# Tuning an antibody Fv against a Bacteroidota AP2/ERF domain protein

The target is an AP2/ERF domain-containing protein from Bacteroidota, and the sequence used may be just one domain of it.

Target sequence: MEKKGRPATKPPTLKEGFYLEVRSKGSSTGVKIRRDTKAEMEFAVRQYEKSKTVTYLGEVKAGRWVDGKNAGKKT

The binder is an antibody Fv with a heavy chain (HC) and a light chain (LC), each numbered sequentially.

Starting design: VH: EVQLVESGGGLVQPGGSLRLSCAASGYKVNIYRNHWVRQAPGKGLEWIGGILPPLGVPIFSPKFKGRFTISADTSKNTAYLQMNSLRAEDTAVYYCARRDLSEKKIYWGQGTLVTVSS VL: DIQMTQSPSSLSASVGDRVTITCRASSSSDDSTVHWYQQKPGKAPKLLIYSASNLQSGVPSRFSGSRSGTDFTLTISSLQPEDFATYYCQQEYFPQGSWTFGQGTKVEIK

This is the structural model for those sequences.
């Protein structure tokens, strides 16, 4: 849900949640997948790992990556 | 070079407890499932359970539910197997293995011996 | 999927022989895959074949794997002295993230 108010002077941050990158074999880039909870993301990992390469990007909280590949970075 | 090193094995009396550790080095894997596997002397490989840090709760083979627990500390790149109420039949070499979900590789440690005897 | 039936339990063979080992999964195969390992006494299992048919880096090309439905096969095209070992199949079941090992096949010198 987007915040109400004046346009921000800073770039918008990513929505809070858990992020996974899913990539087909041979592709240099992939699709980002977001889930609300750890349990839903674990289920997504199990589904995609069958045929895809997965990279756990991390959990986003308050505009920051808490864990995963992007841990410590700002969004 | 990726290395998995199990530790914490040794001699323990029946009814005792032991915590095994599996520490990884040279390892920049983003996402992995850690597995524990044991092998009693002269017997085959037996899967105990696994965990997908930091996301999942541990899963277990039906045989091992109750007495064993699995956990991980991602900050130390280490997984643990807590074994309680040990019995003679738990005597085995205990291996950790890691399934790298990004590169689809499986790494194995060299094992740690647990002997449960009076 | 909860069971892997591996056969034979043991076999005797001579250097140069073609050796075939099979594993059968008890359920539908598109949610799982099978890996093959070699193990020598006192050593950790060594991955030979992953995802049914892919040769692991550094493993000799005389090893190959194949799949037909729920049947998985490890083949050694010309047995060498260093191949006398125990071989295991291992199912990886993706919906649970679980593993199941076959009971093993001991390959002995004739």

The target site centers on a helix bearing K38, M41, E42, V45, R46 and E49, followed by loop residues K50 and K52 and a strand from T53 to Y56. Residues without an HC or LC label belong to the target.

Every structure and binding outcome here is computed, with nothing measured. Each trial applies one or two swaps to the template, the best design so far, and is compared with it.

## Trial 1: HC N30V

Problem: HC N30, in CDR-H1, rests against T55 and Y56 and hydrogen-bonds to the Y56 backbone. What does valine do here?

Solution: The variant ranks lower. HC V30 keeps no stable contact with the target, probably because its side chain cannot hydrogen-bond to the strand.

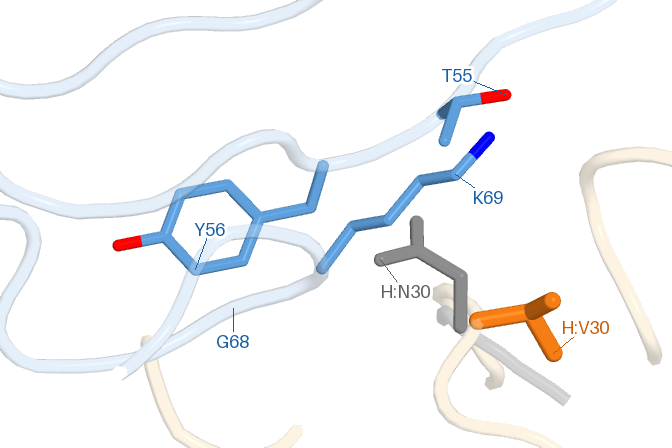
HC N30V with target T55, Y56, G68 and K69, showing the old side chain in gray, the new one in orange and target residues in blue. The close-ups each come from a single predicted structure, whose polar contacts are dashed; the text follows the consensus of the predictions, so the two can differ.

## Trial 2: LC D31M

Problem: LC D31, in CDR-L1, forms a salt bridge with K50. How does methionine compare?

Solution: It is expected to be a far weaker binder. The complex can no longer be modelled with confidence, suggesting that the charge pair helps position the light chain.

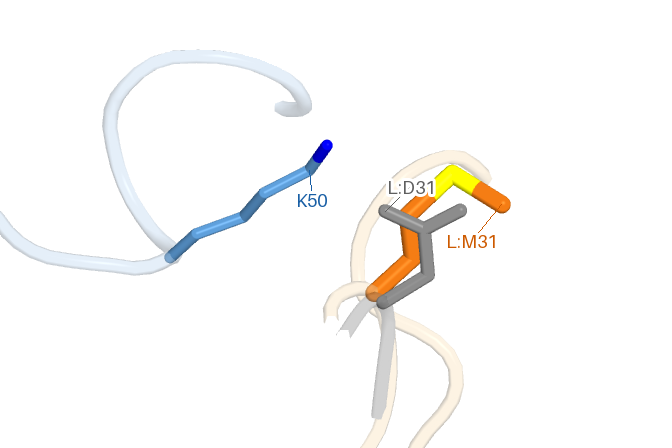
LC D31M overlaid on the template's pose, with target K50.

## Trial 3: HC L101I and HC S102N

Problem: In CDR-H3, HC L101 lies against E49 and HC S102 hydrogen-bonds to the V54 backbone. What follows from isoleucine and asparagine?

Solution: The pair is superior by the score and becomes the template. HC I101 stays against E49, while HC N102 keeps the hydrogen bond and also packs against T53 and V54. HC R99 gains a salt bridge with E49. The loop seems to fit more closely, though neither swap can be credited alone.

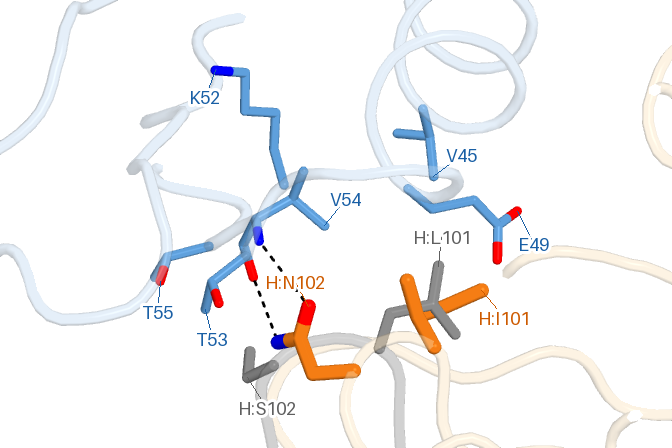
HC S102N and HC L101I with target V45, E49 and K52 through T55.

## Trial 4: LC G97N

Problem: LC G97, in CDR-L3, only grazes R46. What happens with asparagine?

Solution: The swap is predicted to be strongly deleterious. No reliable binding pose emerges. Asparagine may be too bulky beside R46, or may reshape the loop.

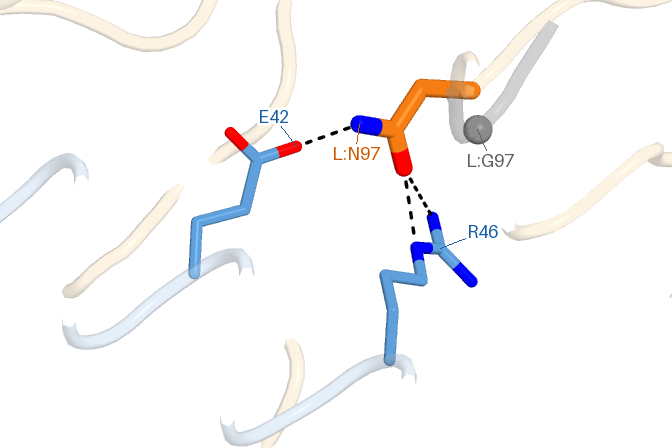
LC G97N with target E42 and R46.

## Trial 5: HC R33K

Problem: HC R33, in CDR-H1, makes a salt bridge with E49 and sits near the positive R46. How does lysine fare?

Solution: It ranks far lower. HC K33 keeps the bridge and is no longer close to R46, so the contacts do not explain the drop.

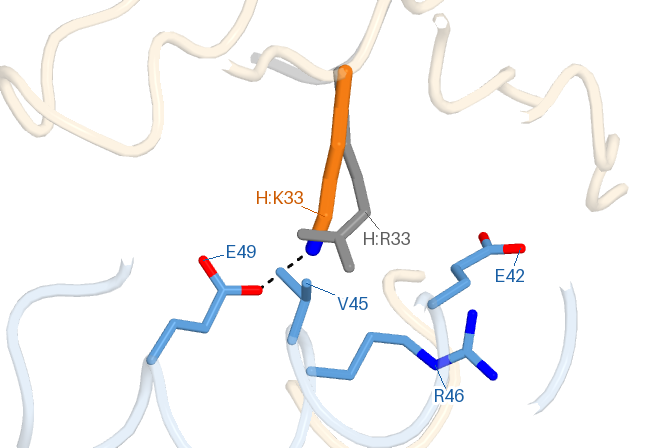
HC R33K with target E42, V45, R46 and E49.

## Trial 6: HC R99D

Problem: HC R99, in CDR-H3, is salt-bridged to E49. What does reversing its charge do?

Solution: The design is far inferior by the score. Its placement on the target becomes uncertain, plausibly because aspartate repels the glutamate that arginine attracted.

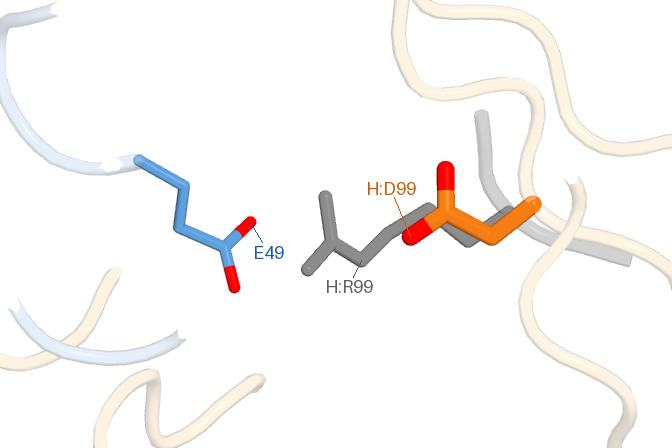
HC R99D overlaid on the template's pose, with target E49.

## Trial 7: HC P54V

Problem: HC P54, in CDR-H2, sits against Y56. What changes with valine?

Solution: The swap is predicted to be beneficial and is carried forward. HC V54 still meets Y56, HC V57 now packs against E42, and HC R33 is no longer close to R46. Removing the proline ring may let the loop settle onto the helix while keeping a small nonpolar group at the tyrosine.

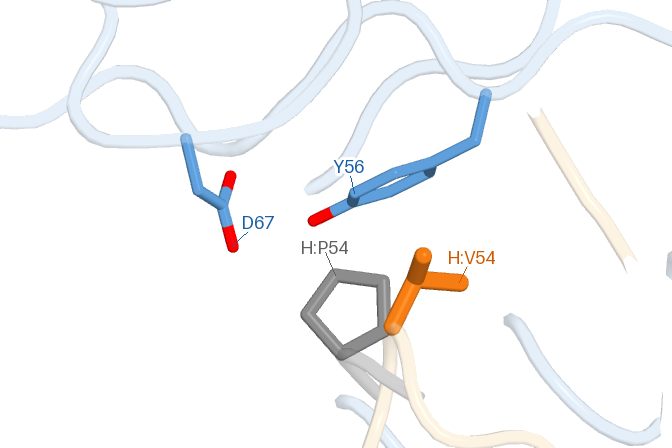
HC P54V with target Y56 and D67.

## Trial 8: LC D30S

Problem: LC D30, in CDR-L1, just brushes K50. What is the effect of serine?

Solution: The design ranks about level, so the template stays. LC S30 has no lasting target contact, and the aspartate side chain apparently contributed little.

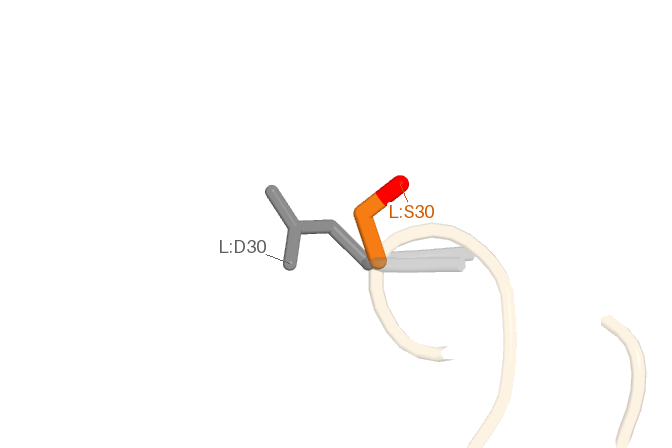
Close-up of LC D30S, with no target residue near enough to draw.

## Trial 9: HC R99H and LC G97A

Problem: HC R99 pairs with E49, and LC G97 lightly touches R46. How do histidine and alanine perform?

Solution: Together they are predicted to be neutral and are not kept. HC H99 makes no persistent contact and LC D31 loses its bridge to K50, but LC A97 packs against R46. That packing may offset the losses, or these bridges may be dispensable here.

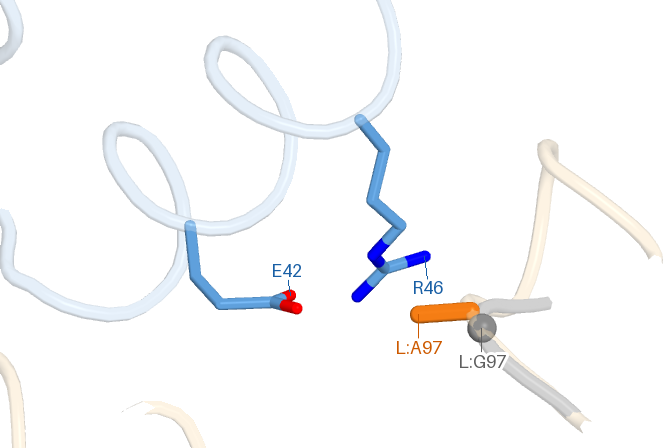
LC G97A with target E42 and R46.

## Trial 10: HC I31A and LC D31R

Problem: HC I31, in CDR-H1, packs against V45 and V54, while LC D31 pairs with K50. What comes of alanine and arginine?

Solution: This variant is expected to be a much weaker binder. HC A31 now lies against G68 and K69, and LC R31 hydrogen-bonds to the K50 backbone. HC N30 loses its T55 packing and Y56 hydrogen bond, and HC L52 leaves E42. The binder appears to shift, which could reflect lost nonpolar bulk, the charge reversal or both.

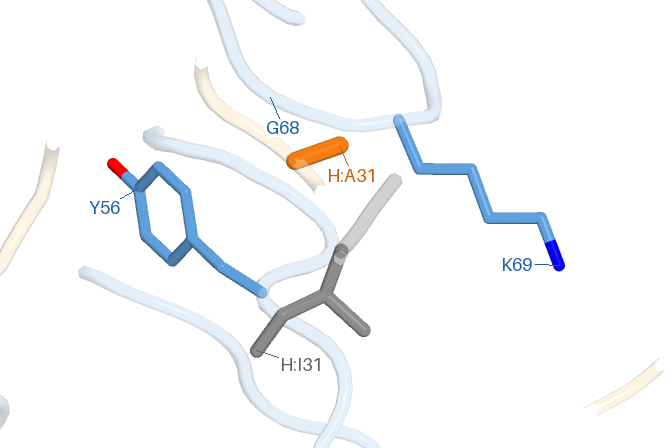
HC I31A with target Y56, G68 and K69, with the earlier binder overlaid on the variant's pose.

## Trial 11: HC N30D and HC K104G

Problem: HC N30 contacts T55 and Y56 and bonds to the Y56 backbone. HC K104, in CDR-H3, hydrogen-bonds to the E49 backbone. What do aspartate and glycine bring?

Solution: The result is inferior by the score. Neither new residue holds a contact with the target. Both swaps remove side chains that can donate hydrogen bonds to backbone carbonyls, a likely cost that cannot be divided between them here.

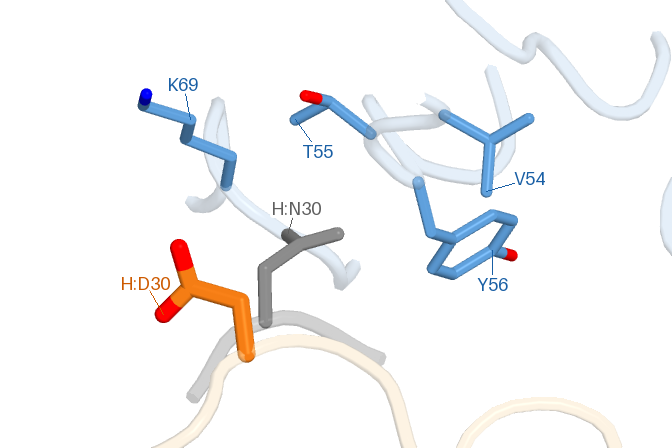
HC N30D with target V54, T55, Y56 and K69.

## Trial 12: HC L52K and HC V54Y

Problem: In CDR-H2, HC L52 rests on E42 and V45, and HC V54 on Y56. How do lysine and tyrosine compare?

Solution: They rank far lower. The prediction yields no trustworthy pose. Lysine may be ill suited to the nonpolar V45, tyrosine may crowd Y56, or both.

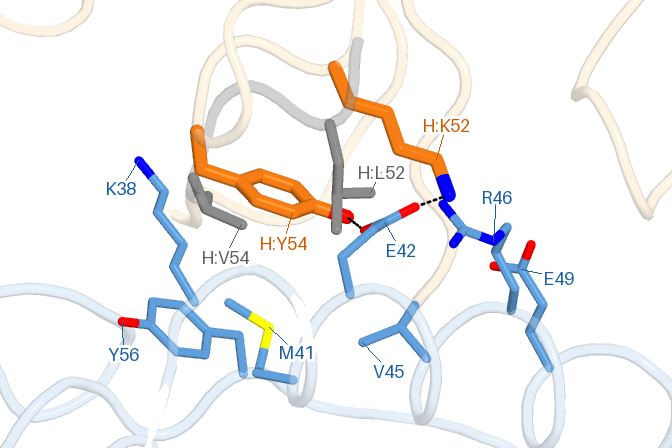
HC V54Y and HC L52K with target K38, M41, E42, V45, R46, E49 and Y56.

## Trial 13: HC N30D and LC D30S

Problem: HC N30 engages T55 and Y56, while LC D30 skims K50. What results from aspartate and serine?

Solution: The score is essentially unchanged, and the template stands. HC D30 again lacks stable contacts, but the LC S30 backbone hydrogen-bonds to K50 and HC I59 meets R46. HC R33 also comes near R46. The added contacts may compensate, so the HC N30 hydrogen bond seems useful without being essential.

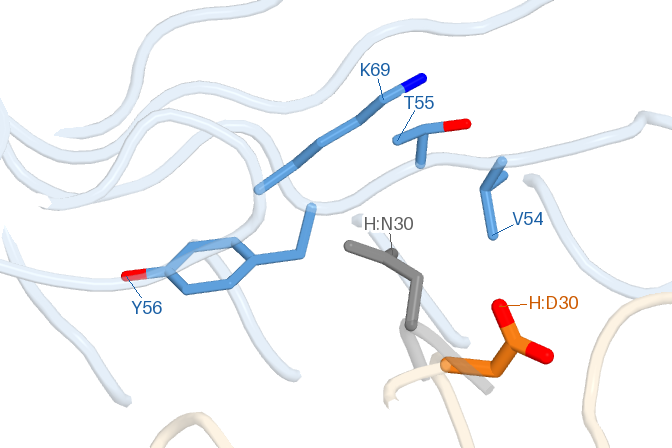
HC N30D with target V54, T55, Y56 and K69.

## Trial 14: HC N34I and LC G97A

Problem: HC N34, in CDR-H1, has no regular target contact, and LC G97 hardly reaches R46. What do isoleucine and alanine change?

Solution: The design is expected to be a stronger binder and becomes the template. LC A97 packs against R46, while HC I34 remains out of contact. HC I31 loses V54, and HC R33 sits near R46 again. A methyl group may fit where asparagine did not, and isoleucine may support its loop from within, but neither effect is isolated.

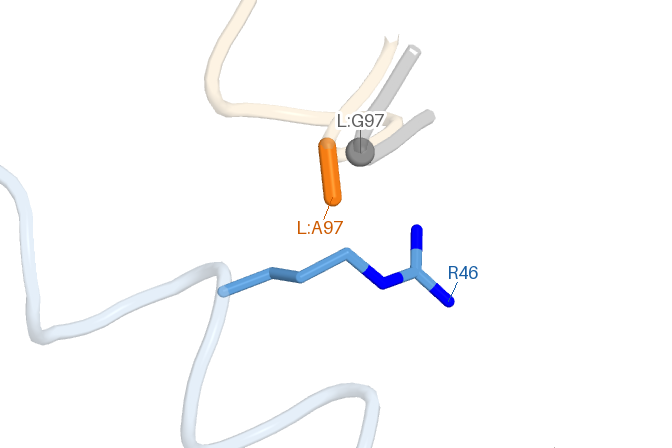
LC G97A with target R46.

## Trial 15: HC R99Y and HC N102I

Problem: HC R99 bridges to E49, and HC N102 lies along T53 and V54, bonding to the V54 backbone. How do tyrosine and isoleucine do?

Solution: They are predicted to be highly deleterious. No convincing complex is modelled. Since histidine was tolerated at HC 99 in trial 9, the missing charge may not be the whole cause. Tyrosine's bulk or isoleucine's lack of a hydrogen-bonding side chain could also matter.

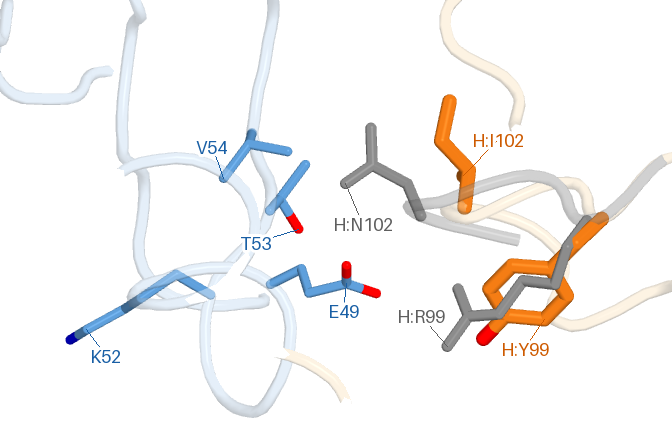
HC N102I and HC R99Y overlaid on the template's pose, with target E49, K52, T53 and V54.

## Trial 16: HC I31L and LC D30S

Problem: HC I31 now packs against V45, and the LC D30 backbone hydrogen-bonds to K50. What happens with leucine and serine?

Solution: The variant ranks about the same and is set aside. HC L31 reaches V45, V54, T55 and Y56, and LC S30 keeps the backbone bond. Either branched side chain seems to suit this patch, and the broader contact brings no evident gain.

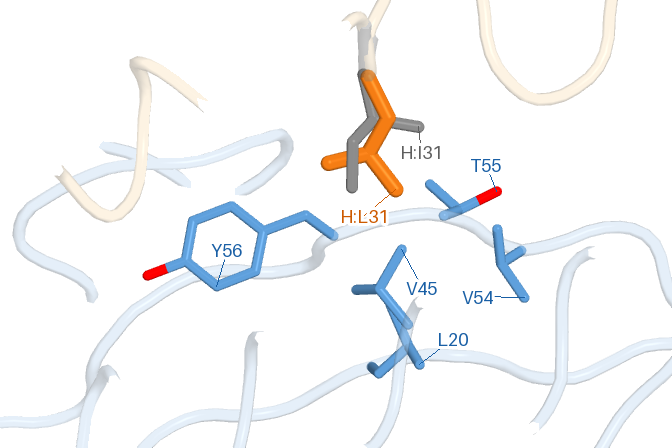
HC I31L with target L20, V45, V54, T55 and Y56.

## Trial 17: LC P95L and LC Q96K

Problem: In CDR-L3, the LC P95 backbone hydrogen-bonds to R46, which LC Q96 only grazes. What do leucine and lysine do?

Solution: The swaps are predicted to be neutral, leaving the template in place. LC L95 keeps the bond and packs against F43, R46 and Q47, while LC K96 remains peripheral. LC D31 loses its K50 bridge, and LC E92 is no longer near the like-charged E49. Gains and losses may cancel.

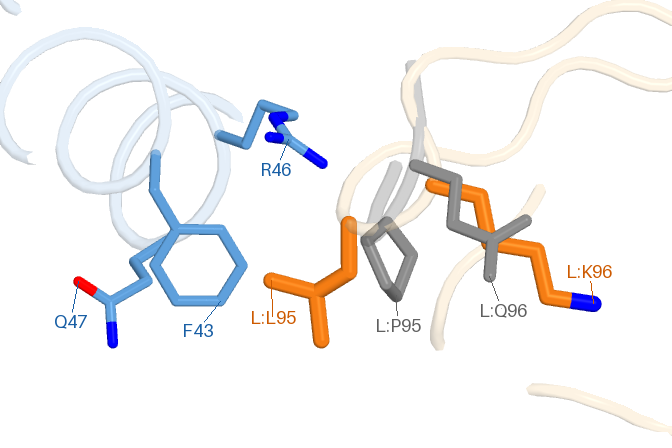
LC P95L and LC Q96K with target F43, R46 and Q47.

## Trial 18: HC R33K and LC D30N

Problem: HC R33 now bridges both E42 and E49 while lying near R46, and the LC D30 backbone bonds to K50. How do lysine and asparagine fare?

Solution: The pair is comparable by the score and is not adopted. HC K33 bridges only E49, and LC N30 keeps the backbone bond. HC R99 loses its bridge, and HC K104 approaches the positive K25. The contrast with trial 5 suggests that the cost of lysine depends on the surrounding sequence, though the contacts do not show why.

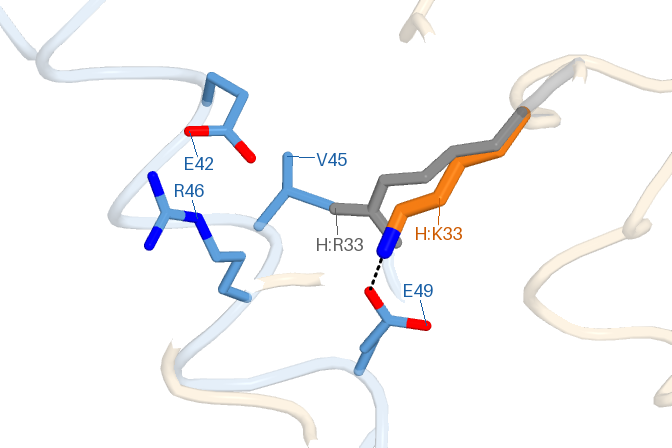
HC R33K with target E42, V45, R46 and E49.

## The resulting design

The best design comes from trial 14 and carries HC N34I, HC P54V, HC L101I, HC S102N and LC G97A. It ranks far higher than the start, and its interface is predicted with confidence.

Final design: VH: EVQLVESGGGLVQPGGSLRLSCAASGYKVNIYRIHWVRQAPGKGLEWIGGILPVLGVPIFSPKFKGRFTISADTSKNTAYLQMNSLRAEDTAVYYCARRDINEKKIYWGQGTLVTVSS VL: DIQMTQSPSSLSASVGDRVTITCRASSSSDDSTVHWYQQKPGKAPKLLIYSASNLQSGVPSRFSGSRSGTDFTLTISSLQPEDFATYYCQQEYFPQASWTFGQGTKVEIK

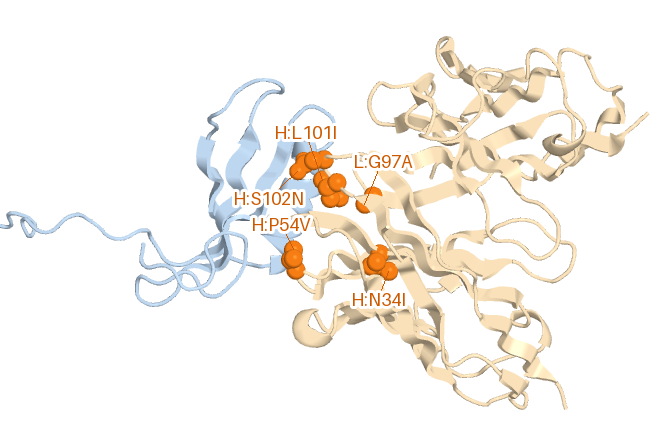
The whole final complex, with the target in pale blue, the binder in pale orange and side chains that differ from the start as orange spheres.

## What this target wants from a binder

The predictions favor positive side chains facing the helix glutamates, with HC R33 at E42 and E49 and HC R99 at E49, and an acidic LC D31 facing K50. Individual salt bridges can sometimes be spared, but every variant that reverses the charge at HC 99 or LC 31 ranks far lower.

They also favor medium-sized aliphatic residues over the helix and Y56: isoleucine or leucine at HC 31, together with HC L52, HC V54, HC L55, HC V57 and HC I101. Exposed target backbone suits hydrogen-bond donors, namely HC N30 at Y56, HC N102 at V54 and HC K104 at E49. On the light chain, LC F94 covers E49 and K50, and LC 97 is best kept small beside R46, as in the final design's alanine. LC 30 accepts several small polar residues.

Single swaps to avoid are HC N30V, HC R99D, LC D31M and LC G97N, and HC R33K is risky. Paired swaps also caution against adding charge and bulk to CDR-H2 or removing backbone hydrogen bonds. Extra contacts alone do not guarantee stronger predicted binding.